The target is an RNA polymerase sigma-70 region 4 domain-containing protein: MKDKREENKLEGHEQPTEIELKKEYLREYEKAVRQMERSELKMQEIRLNKICPSVIIDGMPHASNHKDLSGYAALIDQEEKRYMEYRYQRIKKCKEITDRIELLEDEDEKDILMYRYIRLMKWEDICMKIGLSWKQAHRIHTRALANF

The starting design is a 93-residue minibinder: MEEEIDFDRPMKRFFEYPSRLIRSIGKPYSVQIREAKNFMRFIEDLMKEFREIKRRYPEKYGAMLEEYLEILERKYEELEERLKILEELKRRE

The two are predicted to dock like this:
Amino acid sequence: MKDKREENKLEGHEQPTEIELKKEYLREYEKAVRQMERSELKMQEIRLNKICPSVIIDGMPHASNHKDLSGYAALIDQEEKRYMEYRYQRIKKCKEITDRIELLEDEDEKDILMYRYIRLMKWEDICMKIGLSWKQAHRIHTRALANF
Amino acid sequence: MEEEIDFDRPMKRFFEYPSRLIRSIGKPYSVQIREAKNFMRFIEDLMKEFREIKRRYPEKYGAMLEEYLEILERKYEELEERLKILEELKRRE
């Protein structure tokens, strides 16, 4: 093993393989789902704080509530915009990825990619649903990525 | 038609529209009402266009447009409620 070549490989960053780029692309839908869900939870928390404000008061329930309501409206509008943008990205990525999956010839390859990357199923659940062992599902997945 | 329909441009305009509403905060209620109504009209026109595309291409775009229409419908309902509040505040002026 040539130490200089090994050193440069480790230090110079390995270029992503074609398979790694495909996985990154396939995971863009899950990323959008997670961002959308996080934004939705933030909106729920902001709204709950408006309905049930946590106010530390020594007898003045008062002017901070008024400023909080004004800033609160701006926060909810800003977060709603993020939510809608992430939801749009989720829908867009869903269509882009499913359209590309549908170009595959092998139905088992299509199904594995749909279950894993669109339905976001765990491998255990995929295997139970399609009646295959983990090894069988893994082989189909590897082949699907190569053909994707 | 076999050309790809451009959904990005109208959706980008939809996402940019709230900035107009935000900039109207602090202006007279009549200005805020006008901006909300303008946004609602934009959404109405876009929903009409998306429903027609969905009708013409149900298999190609149907599932995607059902979701886009839900986004648009949800915002439209929120603006209706916002408009009711603004109209009441203006009446109390």

The site is a helical surface of the target, where M84, Y88 and I91 form a largely nonpolar strip. Acidic D77 and E80 lie toward one end, while basic R87, R90, K92 and K95 flank the strip and continue past it. The binder meets this surface with helices 1 and 3. All structures and binding changes here are computer predictions, with nothing measured in the lab. Each variant is built on, and compared with, the current lead, meaning the best design so far.

## Variant 1: Y61W

Binder Y61, in helix 3, rests against target K95, and Y61W replaces its phenol with a larger indole. The swap is predicted to weaken binding and is dropped. The model cannot place this variant reliably, so there are no new contacts to read. The bulkier ring may fit poorly beside the lysine.

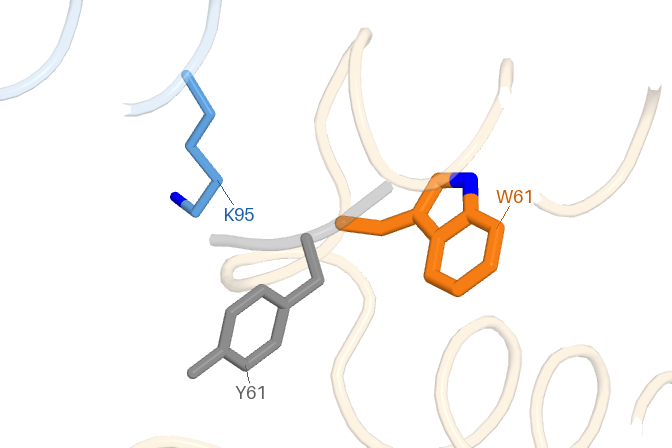
Y61W laid onto the earlier design's pose near target K95, with the old side chain gray, the new one orange and the target's residues blue. Throughout, dashed lines are the polar contacts of just the one model drawn; a bond that most other predictions lack is treated as absent in the text.

## Variant 2: E67R/E70D

In helix 3, E67 forms a salt bridge with target R90 and touches I91, while binder E70 pairs with target R87. E67R/E70D reverses the first charge and shortens the second side chain. The result is a far poorer predicted binder, and the lead stands. No trustworthy complex emerges. An arginine could repel R90 and an aspartate could fall short of R87, but the two effects cannot be separated.

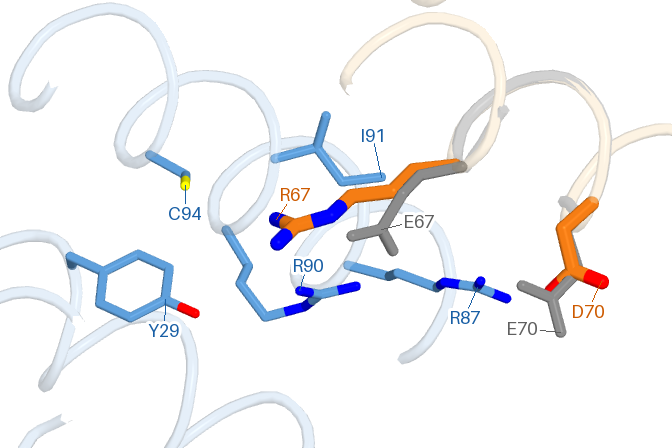
E67R/E70D laid onto the earlier design's pose, with target residues including R87, R90 and I91.

## Variant 3: F14I/K75F

F14, in helix 1, has no consistent contact with the target, whereas K75, in helix 3, forms a salt bridge with target E80. With F14I/K75F the design is less likely to bind, by the model, and neither swap is kept. Its position on the target is uncertain. Leaving E80 without its partner is a plausible cost, though F14I may also contribute.

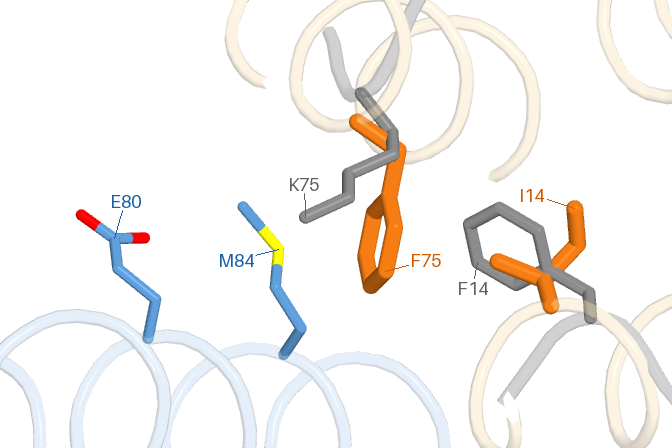
F14I/K75F with target E80 and M84.

## Variant 4: M64I

M64, in helix 3, lies against target I91 and K95. M64I keeps it nonpolar but branches it next to the backbone. This is expected to reduce affinity, so methionine stays. Without a dependable structure the reason is a guess: isoleucine is shorter and stiffer, and may not reach the same surface.

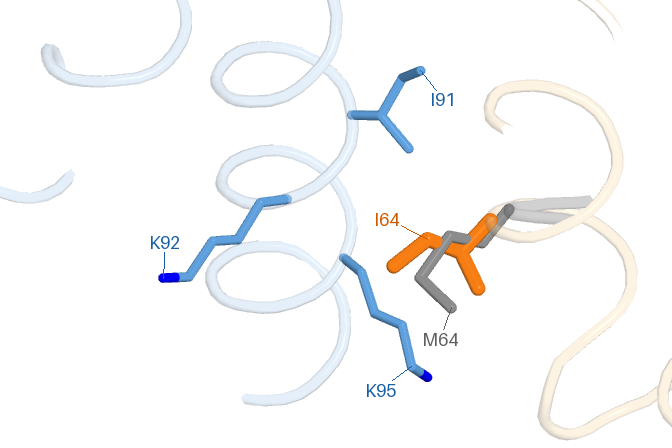
M64I laid onto the earlier design's pose beside target I91, K92 and K95.

## Variant 5: F7Y

F7, in helix 1, only grazes target Y88, and F7Y adds a hydroxyl to its ring. The variant is predicted to bind worse, leaving the starting design as the current lead. The model settles on no clear arrangement, so contacts cannot explain the loss. Perhaps the hydroxyl lands where it has no hydrogen-bond partner.

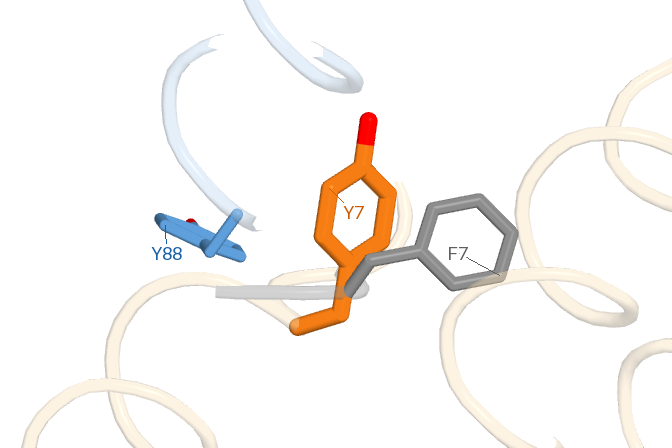
F7Y next to target Y88.

## Variant 6: R74E

R74, in helix 3, holds a positive charge close to target R87, which is also positive. R74E reverses the binder's charge. The swap is predicted to strengthen binding, and this variant becomes the current lead. E74 now forms a salt bridge with R87, so the likely benefit is twofold: a repulsion disappears and an attraction takes its place.

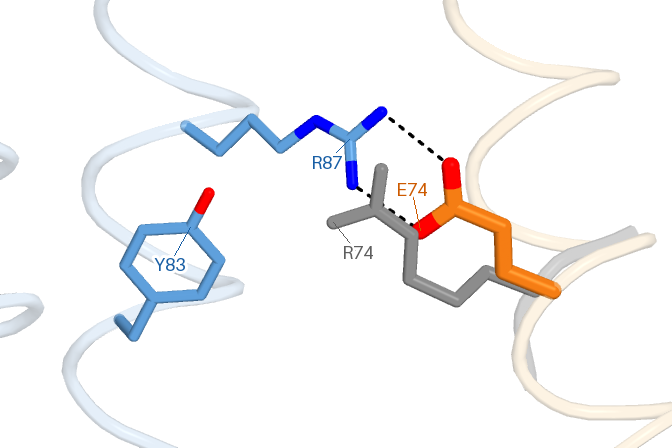
R74E with target Y83 and R87.

## Variant 7: E70K

One helical turn away, binder E70 also pairs with target R87, and E70K makes it positive. Predicted binding is about the same, and the swap is not adopted. K70 makes only marginal contact with R87, and the bridge from binder E67 to target R90 disappears too. Binder E74 may be partner enough for R87. Evidently a modelled salt bridge can be lost at little cost.

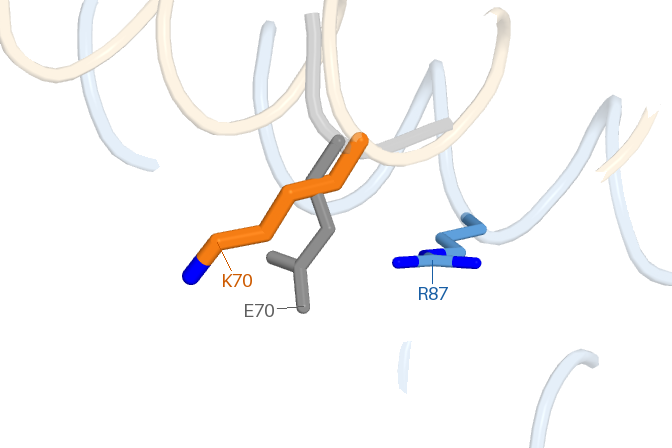
E70K beside target R87.

## Variant 8: Y68F

Y68, in helix 3, sits against target Y88 and I91. Y68F removes only its hydroxyl. The variant is a better predicted binder and takes over as the current lead, retaining R74E. F68 touches the same two residues, and binder F15 gains contact with target K81. The nonpolar strip probably favors a side chain that brings no polar group to bury.

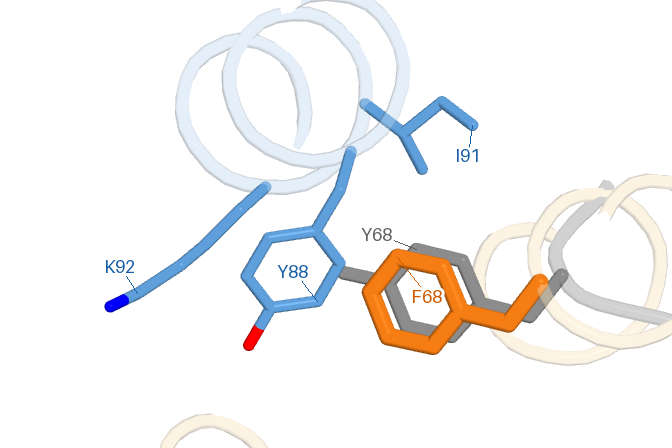
Y68F with target Y88, I91 and K92.

## Variant 9: D8M/E67L

D8, in helix 1, makes both backbone and side-chain hydrogen bonds with target Y88, plus a salt bridge with K92. Binder E67 pairs with target R90 and touches I91. D8M/E67L makes both acids nonpolar. Affinity is expected to fall sharply, and the pair is discarded. No reliable placement is found. Neither new side chain can form a salt bridge, which may explain the loss without showing which swap matters more.

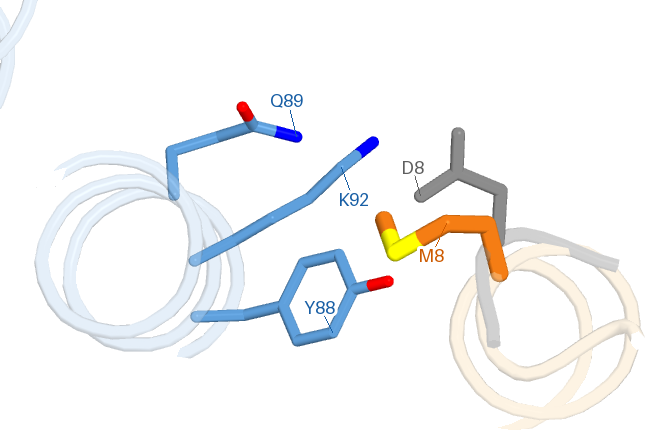
D8M laid onto the earlier design's pose near target Y88, Q89 and K92.

## Variant 10: D8V

D8V changes only the aspartate that engages target Y88 and K92, substituting a small, branched, nonpolar residue. By the model this variant is less likely to bind, so D8 remains. V8 just brushes both target residues, and binder F15 loses its contact with target K81. This suggests that the aspartate's polar bonds matter, although valine's low helix propensity could add to the cost.

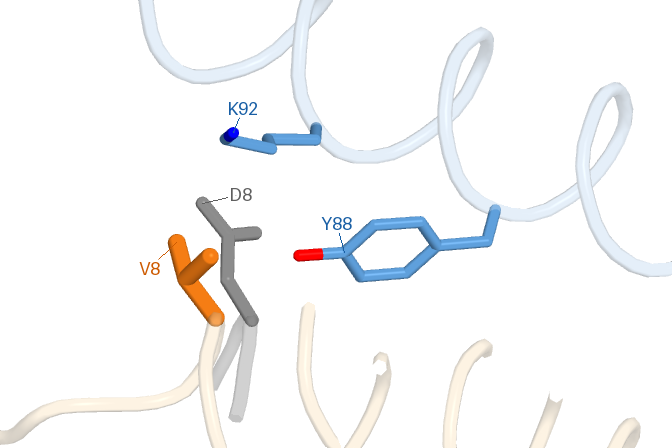
D8V with target Y88 and K92.

## Variant 11: F68L

Binder F68 lies against target Y88 and I91, and F68L trades its ring for a smaller aliphatic group. The swap is expected to enhance affinity and joins R74E in the current lead. L68 keeps both contacts. Binder F7 now settles against target Y88, while binder E70 loses its bridge to target R87. With leucine ahead of phenylalanine and phenylalanine ahead of tyrosine, a compact nonpolar residue seems to let the surfaces fit together best.

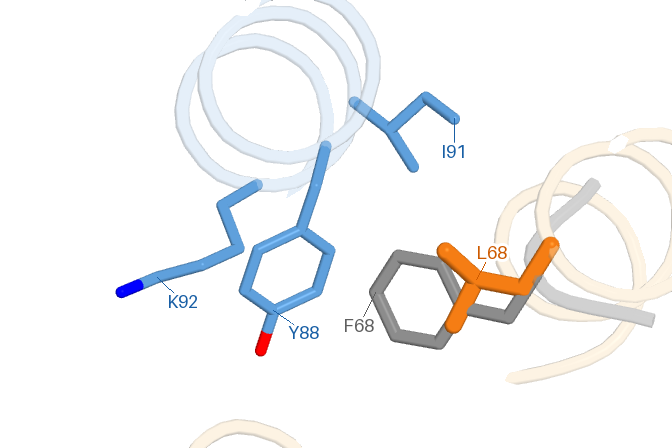
F68L among target Y88, I91 and K92.

## Variant 12: F7M/R82N

In the current lead, F7 rests on target Y88 and makes a backbone hydrogen bond with it, while R82, in helix 3, has no stable target contact. F7M/R82N removes the ring from one and the charge from the other. The variant is predicted to bind much worse and is set aside.

M7 scarcely reaches Y88, and N82 finds no steady partner. Binder F15 and E16 both lose contact with target K81, and E16 is no longer near the like-charged target E85. These changes hint that helix 1 shifts without the ring at position 7, but a role for R82N cannot be excluded.

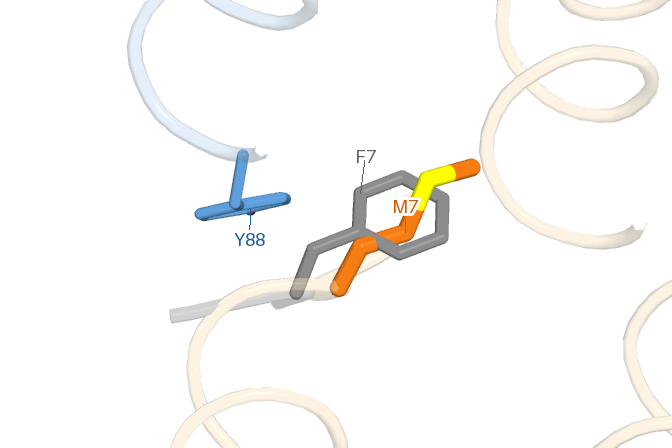
F7M beside target Y88.

## Variant 13: F15Q

F15, in helix 1, spreads across target K81, M84, E85 and Y88. F15Q replaces its ring with a polar amide. Predicted binding hardly changes, and the lead keeps F15. Q15 still touches M84 and E85 and hydrogen-bonds to E85. Binder S19 gains a hydrogen bond to target K81, and binder E16 no longer sits close to target E85. These polar gains may offset the lost packing.

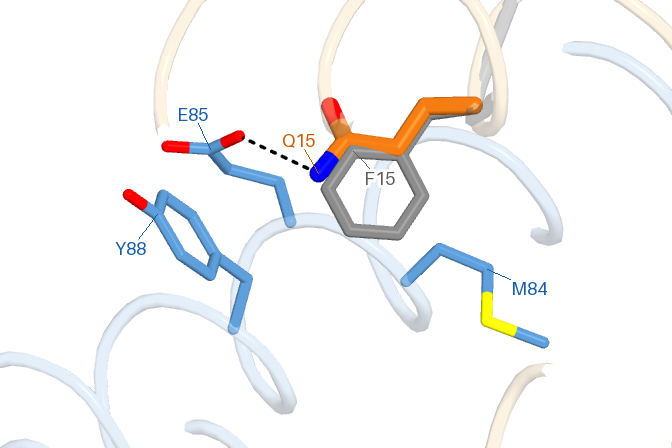
F15Q with target M84, E85 and Y88, the old binder laid onto the new pose.

## Variant 14: E78H

E78, in helix 3, sits near another acid, target E80, and E78H removes the binder's negative charge there. The variant is about as likely to bind, by the model, and is not carried forward. H78 hydrogen-bonds to E80, which looks favorable, so the contacts do not explain the tie. The original repulsion may have been mild.

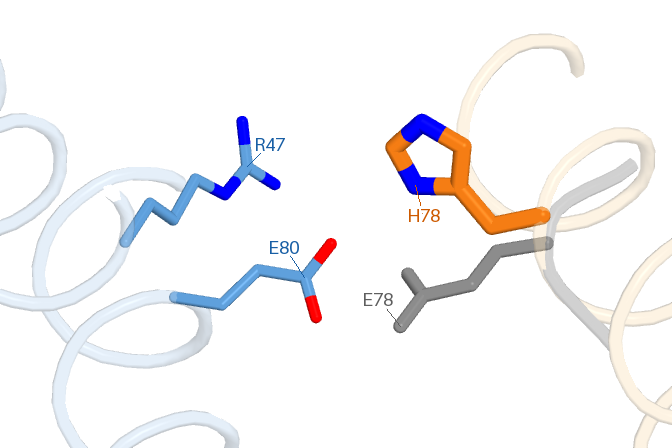
E78H with target R47 and E80.

## Variant 15: P18Q/I71M

P18, in helix 1, makes no lasting target contact, and I71, in helix 3, leans on target R87. P18Q/I71M puts a longer, more flexible side chain at each position. Together the swaps are predicted to strengthen binding, and both enter the current lead.

Q18 lies against target K81, and M71 reaches target M84 as well as R87. Binder I22 gains contact with target Q78 and K81, and binder I25 with target A73. In exchange, binder E16 loses its bridge to target K81 and its proximity to E85, and binder M64 leaves target I91. Removing proline may regularize helix 1, and methionine may cover the nonpolar strip better, but neither swap is tested alone.

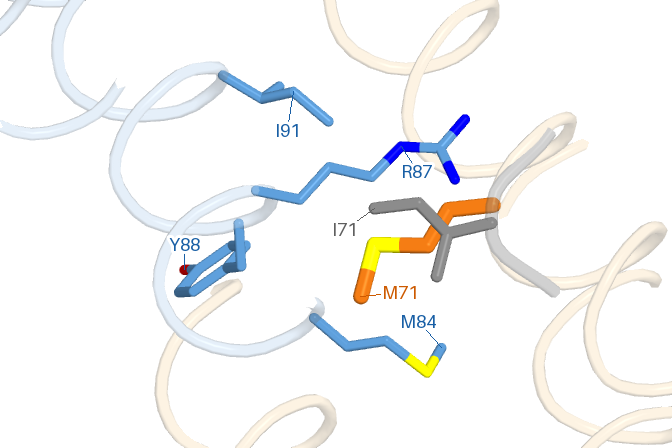
I71M with target M84, R87, Y88 and I91.

## Variant 16: M64L

Binder M64 now touches only target K95. M64L substitutes leucine, which branches farther from the backbone than isoleucine does. Expected affinity is essentially unchanged, and the lead keeps methionine. L64 contacts both I91 and K95 on the target. Since leucine is tolerated and isoleucine was not, shape or helix propensity may matter more than length, though the two swaps were made on different leads.

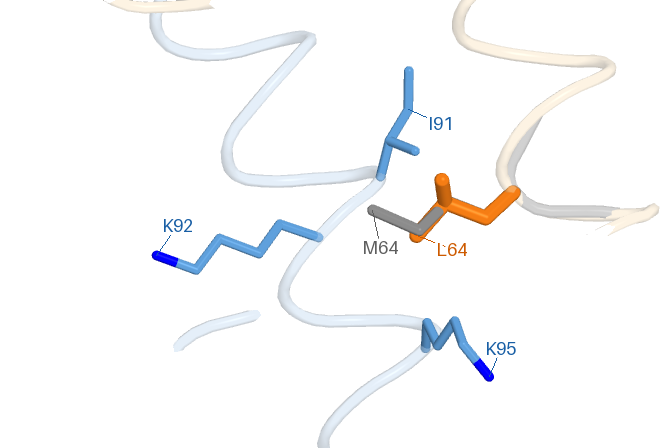
M64L with target I91, K92 and K95.

## What the target wants

The best design is variant 15, which carries P18Q/Y68L/I71M/R74E relative to the start. It is a far better predicted binder, and its interface is modelled with confidence.

Its sequence is: MEEEIDFDRPMKRFFEYQSRLIRSIGKPYSVQIREAKNFMRFIEDLMKEFREIKRRYPEKYGAMLEELLEMLEEKYEELEERLKILEELKRRE

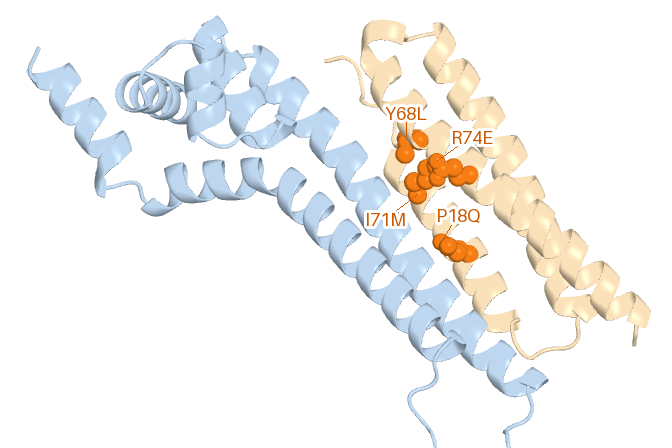
The whole final complex, with the target pale blue, the binder pale orange and side chains that differ from the start as orange spheres.

The predictions favor nonpolar cover for target M84, Y88 and I91. On binder helix 3, that means leucine over an aromatic ring at 68, and methionine or leucine over isoleucine at 64. Methionine at 71 is favored together with glutamine at 18. On helix 1, F7, M11, F14 and F15 cover the same strip, with glutamine tolerated at 15.

Around the strip, the predictions favor complementary charge, most clearly an aspartate at binder position 8, engaging target Y88 and K92, and a glutamate at 74, facing target R87. Binder E67, K75 and R82 pair with target R90, E80 and D77, respectively. They seem worth keeping, though each was changed only alongside another swap. Binder positions 70 and 78 are more forgiving.

The predictions disfavor a positive charge at binder position 74, a nonpolar residue at 8, and enlarging the aromatic side chains to tyrosine at 7 or tryptophan at 61.